The target was a DUF3127 domain-containing protein: MEINGKIVQVMAEQSGNGRNGVWRKKDYILETEGNYPKKVALAVWGDKIDQFNLQQGDQVSAGIEIESREYNGKWYTDVKVWKVDKQGGAEANRQSQNTSAAMPDVTSFSSDEGDVLPF

The starting binder was a nanobody, numbered sequentially along its chain: QWQLVESGGGLVQAGGSLRLSCTASGFTVSSHANGWYRQTAGNEREWVAFIFSGGFTNYADSVKGRFTISRDNAKNTVYLQMNSLKPEDTAVYYCATIDSSGLNDYYYWGQGTPVTVSS

Here is the predicted structure of the unmutated complex.
């Protein structure tokens, strides 16, 4: 499952102690492409934070896995990123076909990991 | 094929120091998270120190302030500097590399190097 868009916000990294050392999590806000952009919170865990090195303004295609957990009668959904492809030239070209000067900023959105990740 | 070879273990008196080395082949240490683990007879391996691909480090409480993990990218080697050694540090020490390229992490282990700290 893939989502395409632009990283519009980089959240502070979170960490804590886990079974096999420290876990790490970092959230990024992606704005989707198209006429009605949506914002999606992406979660990156562990060493993938360093490997992906996502920055504000990055145009990405992200491989995602969607998982929900229940806590106190509420369900919380994570959109976990496991693969990133930065800057797609072909996608930028397709974007120019739908030019309205008002829209250039749309530049245009798994459990075993719990035992070894977030580390 | 990925391989890890530990060296630098041996016998040392309490209060002494040792430097363990872990030389990698088949991959670049700076592109992955690397760690040191130790194991005593009849017990599960415990993590000791970890260095993420971006350079962030963390330590088990029992070794914090005494042990330092580092890497030398030119030699493709991860180090564990062990100072102020205690008899309870006696174990077989293993280096590990974490492959985070897929959805799940996969661990690669060295053969282990024994460390004995005499009183």
């Amino acid at each position: 499952m893939e989502i395409n868009g632009k990283i519009v916000q980089v959240m502070a990294e979170q960490s804590g102690n886990g079974r096999n050392g420290v876990w790490r999590k970092k959230d990024y806000i992606l704005e989707t492409e198209g006429n009605y952009p949506k914002k999606v919170a992406l979660a990156v865990w562990g060493d993938k934070i360093d490997q992906f090195n996502l920055q504000q303004g990055d145009q990405v295609s992200a491989g995602i896995e969607i998982e929900s957990r229940e806590y106190n009668g509420k369900w919380y959904t994570d959109v976990k990123v496991w693969k990133v492809d930065k800057q797609g030239g072909a996608e930028a070209n397709r974007q120019s076909q739908n030019t309205s000067a008002a829209m250039p900023d749309v530049t245009s959105f798994s459990s075993d990991e719990g035992d070894v990740l977030p580390f | 094929q990925w391989q890890l070879v530990e060296s630098g273990g041996g016998l040392v008196q309490a209060g002494g120091s040792l430097r363990l080395s872990c030389t990698a082949s088949g991959f670049t240490v700076s592109s992955h998270a690397n760690g040191w683990y130790r194991q005593t007879a009849g017990n599960e391996r415990e993590w000791v120190a970890f260095i993420f691909s971006g350079g962030f480090t963390n330590y088990a409480d029992s070794v914090k302030g005494r042990f330092t993990i580092s890497r030398d990218n030119a030699k493709n080697t991860v180090y564990l500097q062990m100072n102020s050694l205690k008899p309870e540090d006696t174990a077989v020490y293993y280096c590990a590399t974490i492959d985070s390229s897929g959805l799940n992490d996969y661990y690669y282990w060295g053969q282990g190097t024994p460390v004995t700290v005499s009183s």

All structures and effects on binding below were predicted by a computer model, and none was measured.

## Step 1: positions 58 and 107

Binder Asn58 in CDR2 rested against target Val22, and binder Tyr107 in CDR3 grazed target Asn20. Asn58 to Tyr with Tyr107 to Thr likely made a poorer binder than the starting design, which remained the baseline. The variant could not be placed reliably on the target, so no contacts explained the loss.

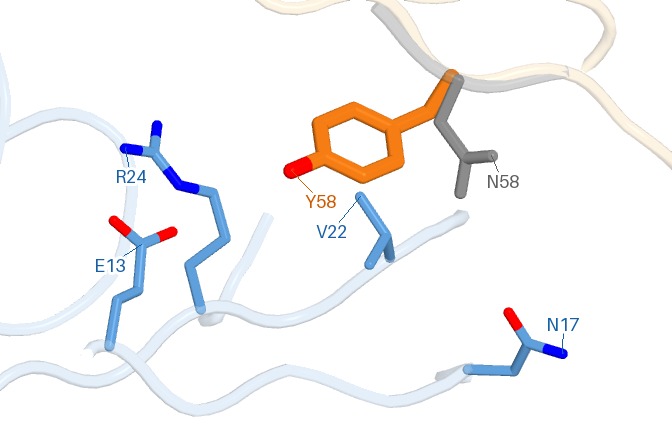
Asn58 to Tyr on the earlier pose, with the old side chain gray, the new one orange, and target Glu13, Asn17, Val22 and Arg24 blue. Throughout, dashed lines are the polar contacts of just the one model drawn; the description keeps to bonds found in a majority of the models.

## Step 2: positions 54 and 102

Two binder glycines made backbone hydrogen bonds, Gly54 in CDR2 to target Asp50 and Gly102 in CDR3 to target Lys48. Given Gly54 to Tyr and Gly102 to Tyr, the model expected greatly diminished binding. It found no dependable pose. Glycine allows close approach and unusual backbone angles, so a ring at either site may have disrupted those bonds.

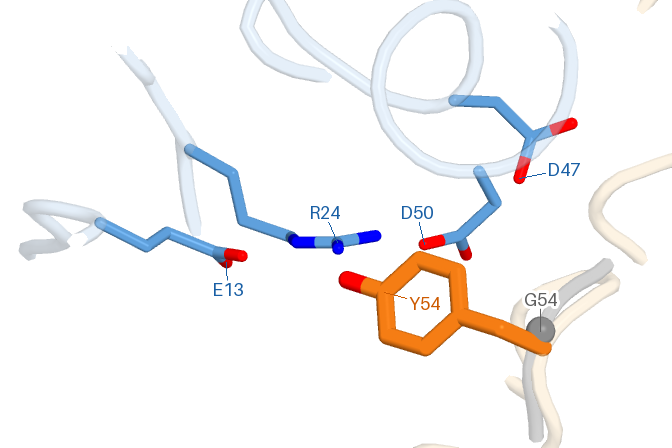
Gly54 to Tyr on the earlier pose, with target Glu13, Arg24, Asp47 and Asp50.

## Step 3: positions 56 and 105

Binder Phe56 in CDR2 only brushed target Arg24, as binder Asp105 in CDR3 did target Lys48. Basically, Phe56 to Leu with Asp105 to Thr pushed predicted binding downward. The new contacts were uncertain. Removing a negative charge near the lysine could have mattered, but the two replacements were not separated.

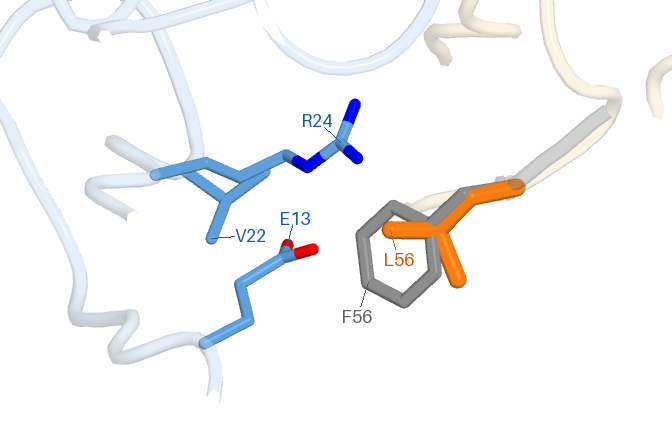
Phe56 to Leu on the earlier pose, with target Glu13, Val22 and Arg24.

## Step 4: positions 103 and 105

In CDR3, Leu103 lay against target Glu65 and Trp82, while Asp105 just reached target Lys48. Carrying Leu103 to Ala and Asp105 to Glu, the binder was predicted to interact more weakly than the baseline. No clear pose emerged. Glutamate preserved the charge, so my suspicion fell on alanine being too short to cover the tryptophan.

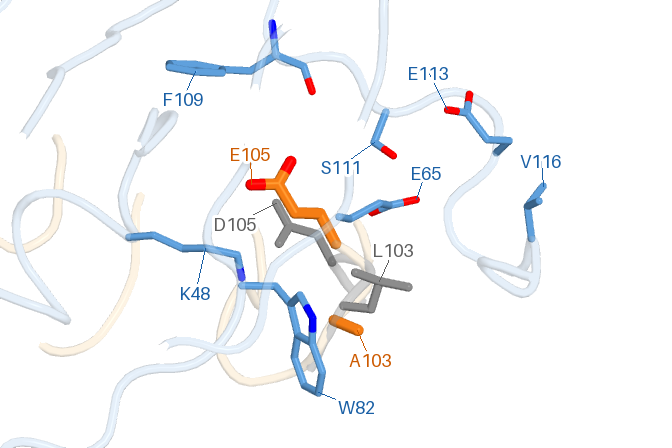
Leu103 to Ala and Asp105 to Glu, with target residues including Lys48, Glu65 and Trp82.

## Step 5: positions 58 and 107

Asn58 to Lys and Tyr107 to Leu changed the binder residues that leaned on target Val22 and skimmed target Asn20, respectively. The result was likely on par with the baseline, which was retained. In a shifted pose, Lys58 still lay against Val22 and Leu107 had no lasting contact. Lysine's hydrocarbon stretch plausibly served as well as asparagine there.

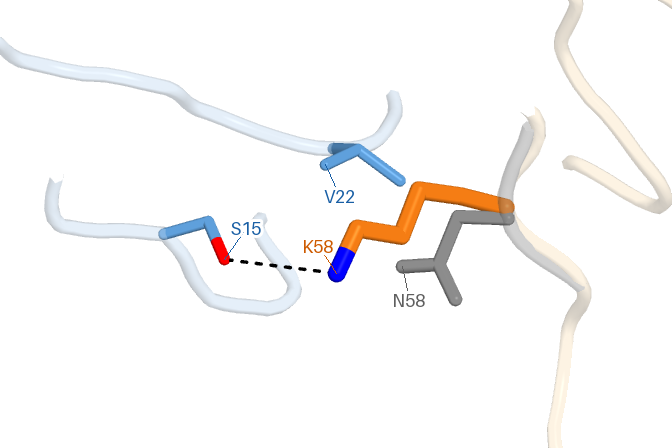
Asn58 to Lys with target Ser15 and Val22, the old binder overlaid on the new pose.

## Step 6: positions 58 and 104

Binder Asn58 touched target Val22, whereas Asn104 in CDR3 had no consistent partner. Given Asn58 to Tyr and Asn104 to Arg, the model expected improved binding, and this variant became the baseline.

Tyr58 spanned target Val22 and Arg24, while Arg104 made no stable contact. A ring can cover both a valine and the flat end of an arginine, which may have helped. However, the same tyrosine was in the poorer variant of step 1, so the accompanying replacement evidently mattered.

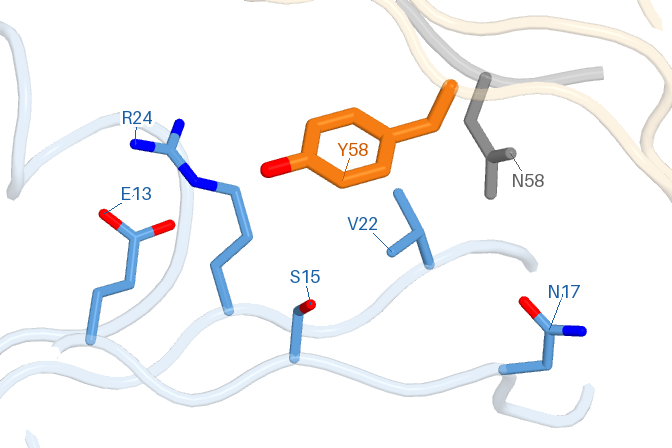
Asn58 to Tyr, with target Glu13, Ser15, Asn17, Val22 and Arg24.

## Step 7: positions 50 and 103

Binder Phe50 in CDR2 sat on target Val22, and binder Leu103 on target Glu65 and Trp82. Phe50 to Trp with Leu103 to Gly pushed predicted binding sharply downward. There was no trustworthy pose. Tryptophan may have crowded its site, while glycine would have removed the leucine's packing and loosened CDR3.

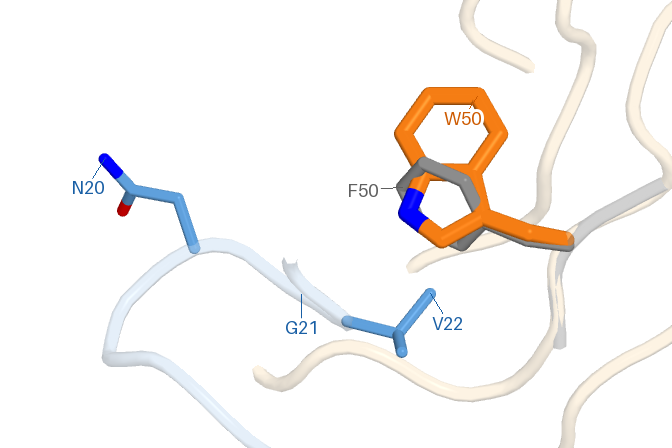
Phe50 to Trp on the earlier pose, with target Asn20, Gly21 and Val22.

## Step 8: positions 50 and 53

In CDR2, Phe50 contacted target Val22, and Ser53 held target Asp47 through backbone and side-chain hydrogen bonds. Carrying Phe50 to Pro and Ser53 to Leu, the binder formed a far weaker modelled interaction than the baseline. Its placement was unresolved. Leucine has no hydroxyl to offer a carboxylate, and proline can distort a strand, so either could have been responsible.

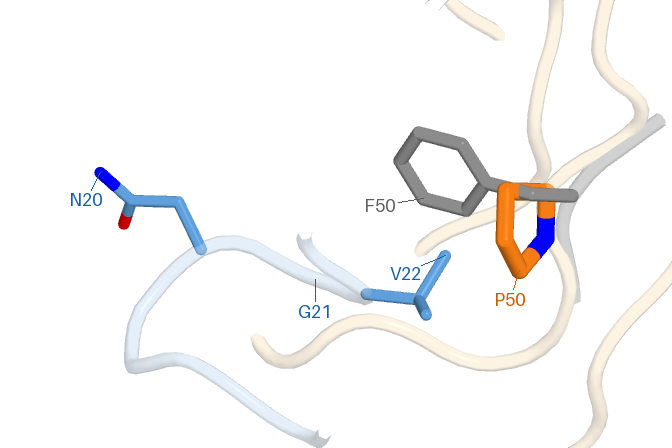
Phe50 to Pro on the earlier pose, with target Asn20, Gly21 and Val22.

## Step 9: positions 33 and 100

Ala33 in CDR1 nestled against target Asp47 and made a backbone hydrogen bond to it, while Ser100 in CDR3 made one to target Lys48. Ala33 to His with Ser100 to Glu likely gave a much poorer binder than the baseline. No convincing complex formed. Histidine may have been too bulky, and glutamate may have been repelled by Asp47.

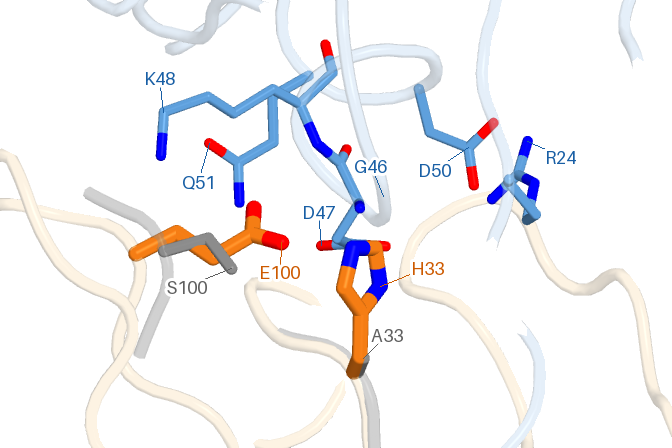
Ser100 to Glu and Ala33 to His on the earlier pose, with target residues including Asp47, Lys48, Asp50 and Gln51.

## Step 10: positions 52 and 103

Phe52 in CDR2 lay across target Val22, Arg24 and Asp47, and binder Leu103 covered target Glu65 and Trp82. Given Phe52 to Tyr and Leu103 to Ala, the model expected much weaker binding. The geometry was too uncertain to read, but a poorly accommodated hydroxyl could have added to the cost of trimming the leucine.

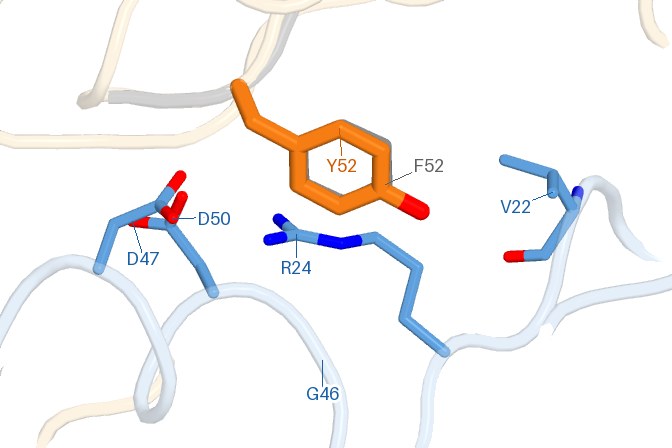
Phe52 to Tyr on the earlier pose, with target Val22, Arg24, Gly46, Asp47 and Asp50.

## Step 11: positions 32 and 103

His32 in CDR1 made only glancing contact with target Asp47, and binder Leu103 rested on target Glu65 and Trp82. Basically, His32 to Tyr with Leu103 to Ala drove predicted binding far down. No reliable pose resulted. Every variant that shortened Leu103 had fared worse, suggesting that its bulk mattered, although it was never changed alone.

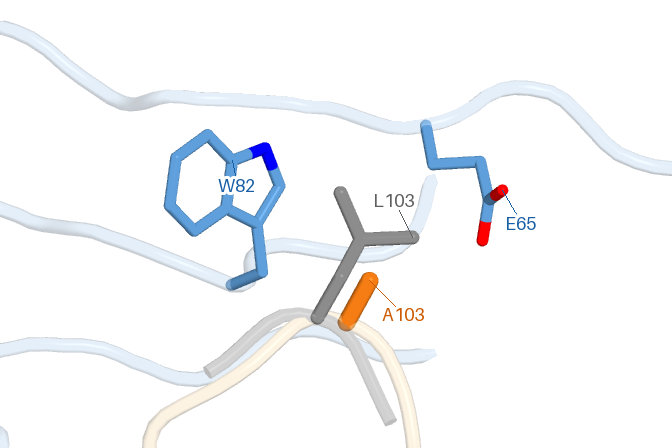
Leu103 to Ala on the earlier pose, with target Glu65 and Trp82.

## Step 12: positions 31 and 32

In CDR1, Ser31 lightly touched target Asp47 and Gln51, and His32 grazed the same aspartate. Carrying Ser31 to Thr and His32 to Tyr, the binder was predicted to hold the target far more weakly than the baseline did. It could not be positioned with confidence. The slight original contacts did not explain this, though larger residues might have displaced the binder's neighboring Ala33.

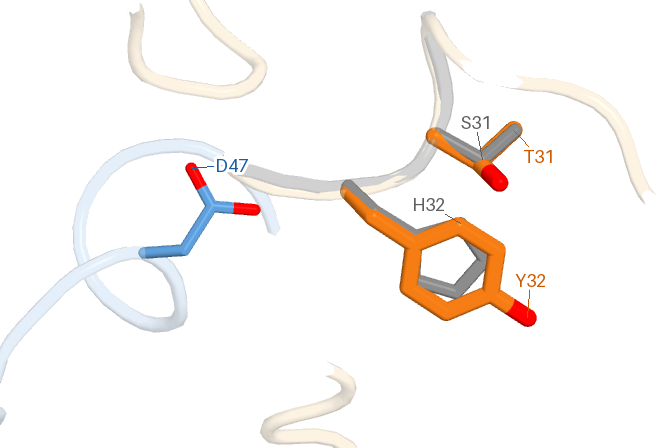
Ser31 to Thr and His32 to Tyr on the earlier pose, with target Asp47.

## Step 13: positions 50 and 56

In CDR2, Phe50 pressed on target Val22, while Phe56 skimmed target Arg24 and Asp50. Phe50 to Leu with Phe56 to Thr likely made a far better binder than the baseline, and both replacements were carried forward.

The pose shifted, with Leu50 against target Gly21 and Thr56 making no persistent contact. In this arrangement binder Ser31 had a backbone hydrogen bond to target Gln51, and binder Arg104 a salt bridge with target Glu65. Smaller side chains may have let the nanobody settle more closely against the target, but neither replacement could be credited alone.

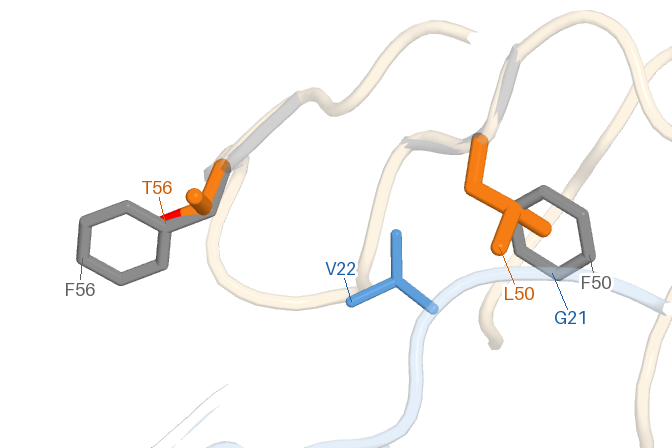
Phe56 to Thr and Phe50 to Leu with target Gly21 and Val22, the old binder overlaid on the new pose.

## Step 14: positions 52 and 108

Binder Phe52 now lay against target Arg24 and Asp47, while Tyr108 in CDR3 had no regular partner. Given Phe52 to Tyr and Tyr108 to Gln, the model expected severely diminished binding.

The binder adopted a different pose. Tyr52 hydrogen-bonded to the backbone of target Val22 and touched Gly46 and Asp47, no longer resting on Arg24, while binder Gln108 stayed unengaged. Satisfying the hydroxyl may have required a less favorable arrangement, which would also fit step 10.

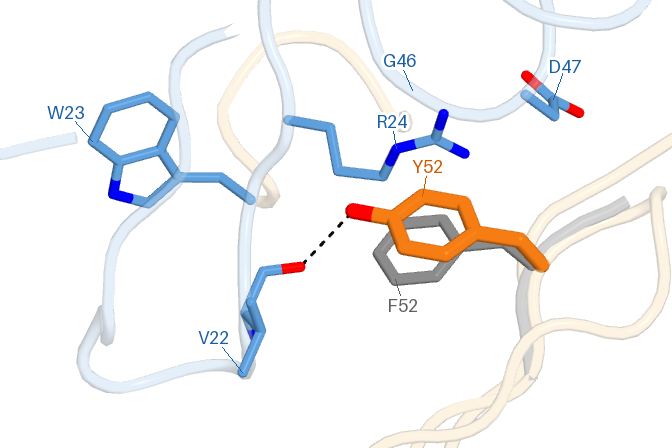
Phe52 to Tyr with target Val22, Trp23, Arg24, Gly46 and Asp47, the old binder overlaid on the new pose.

## Step 15: positions 58 and 106

Binder Tyr58 covered target Val22 and Arg24, and Tyr106 in CDR3 lacked a stable contact. Tyr58 to Leu with Tyr106 to Phe moved predicted binding essentially nowhere, so the baseline stayed.

The pose shifted and Leu58 met target Ser15 and Val22. Binder Trp47 traded target Asn20 and Gly21 for Asn17, binder Phe52 gained target Gly46, and binder Ser31 lost its bond to target Gln51. These gains and losses apparently balanced.

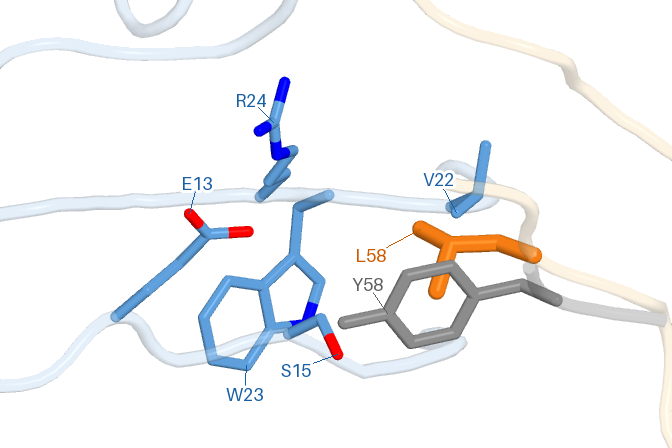
Tyr58 to Leu, with target Glu13, Ser15, Val22, Trp23 and Arg24.

## Step 16: positions 31 and 100

Binder Ser31 and Ser100 made backbone hydrogen bonds to target Gln51 and Lys48, respectively. Carrying Ser31 to Asp and Ser100 to Val, the binder formed a weaker predicted interaction than the baseline.

In a shifted pose, Asp31 kept its bond, whereas Val100 instead packed against target Asp47, Lys48 and Gln51. Lys48 gained a salt bridge with binder Asp105 but lost its backbone bond with binder Gly102. The new contacts probably did not repay the lost hydrogen bonds, and extra negative charge near target Asp47 may also have hurt.

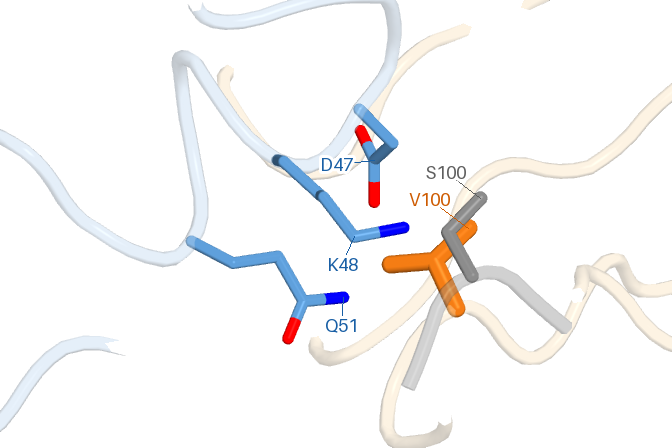
Ser100 to Val, with target Asp47, Lys48 and Gln51.

## Step 17: positions 31 and 58

Binder Ser31 had its backbone bond to target Gln51, and binder Tyr58 bridged target Val22 and Arg24. Ser31 to Phe with Tyr58 to Ala likely produced a far poorer binder than the baseline.

The pose moved, Phe31 kept the bond, and Ala58 reached only Val22. Leucine had also given up Arg24 in step 15 without a net penalty, so the cause was more plausibly too little bulk at 58, too much at 31, or both.

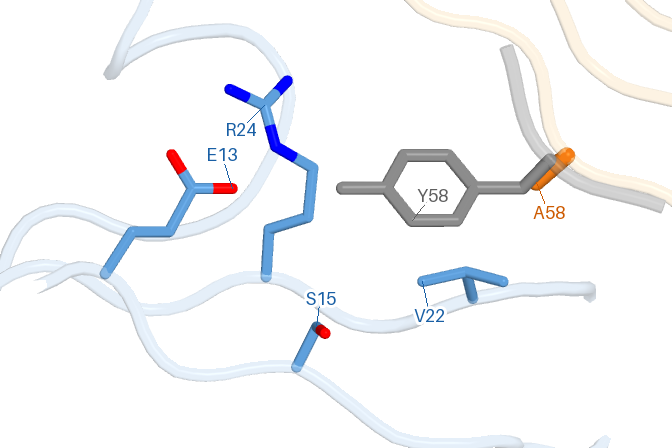
Tyr58 to Ala, with target Glu13, Ser15, Val22 and Arg24.

## Step 18: positions 52 and 106

Binder Phe52 sat against target Arg24 and Asp47, while binder Tyr106 had no lasting contact. Given Phe52 to Arg and Tyr106 to Lys, the model expected greatly reduced binding. It settled on no clear pose. Although arginine could in principle pair with Asp47, losing the ring and placing a positive charge beside Arg24 may have cost more.

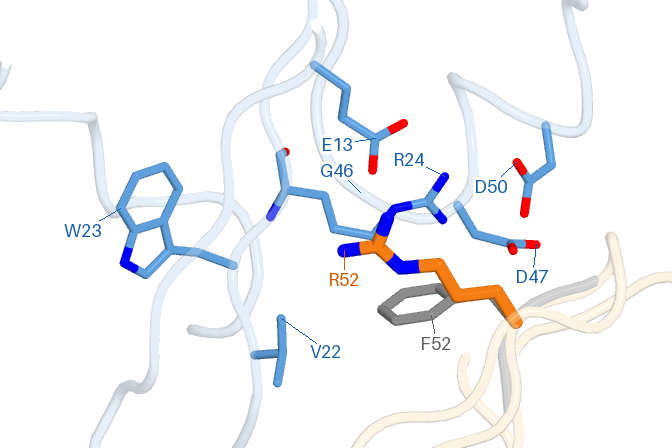
Phe52 to Arg on the earlier pose, with target residues including Val22, Arg24, Asp47 and Asp50.

## What the predictions favored

The best design was that of step 13, predicted to bind far better than the start, with moderate confidence in its interface. It carried Phe50 to Leu, Phe56 to Thr, Asn58 to Tyr and Asn104 to Arg.

Its sequence was: QWQLVESGGGLVQAGGSLRLSCTASGFTVSSHANGWYRQTAGNEREWVALIFSGGTTYYADSVKGRFTISRDNAKNTVYLQMNSLKPEDTAVYYCATIDSSGLRDYYYWGQGTPVTVSS

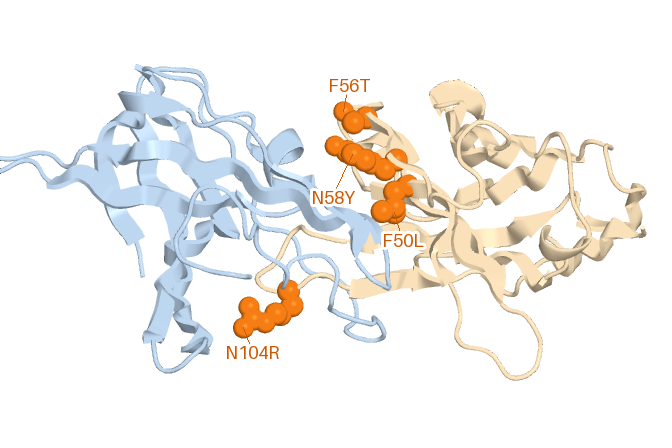
The whole final complex, with the target pale blue, the binder pale orange, and side chains that differ from the start as orange spheres.

Against the target's helical Asp47, Lys48, Asp50 and Gln51, the predictions favored small binder residues making backbone hydrogen bonds: Ser31, Ala33, Ser53, Gly54, Ser100 and Gly102. Ser53 also offered its hydroxyl to Asp47.

Along the target stretch from Asn20 to Arg24, they favored hydrophobic binder side chains of suitable size: framework Trp47, leucine at 50 (paired with threonine at 56), phenylalanine at 52, and tyrosine or leucine at 58. Binder Leu103 covered a separate patch at target Glu65 and Trp82. Polar contacts completed the modelled interface, with salt bridges from binder Arg104 and Glu44 to target Glu65 and Arg19, respectively, and a hydrogen bond from binder Tyr37 to the backbone of target Asn20.

Since all replacements came in pairs, the warnings for single positions remained inferences. The predictions favored designs that avoided enlarging the small helix-facing residues or His32, shortening Leu103, putting tryptophan or proline at 50, cutting position 58 down to alanine, or adding a hydroxyl or positive charge at 52.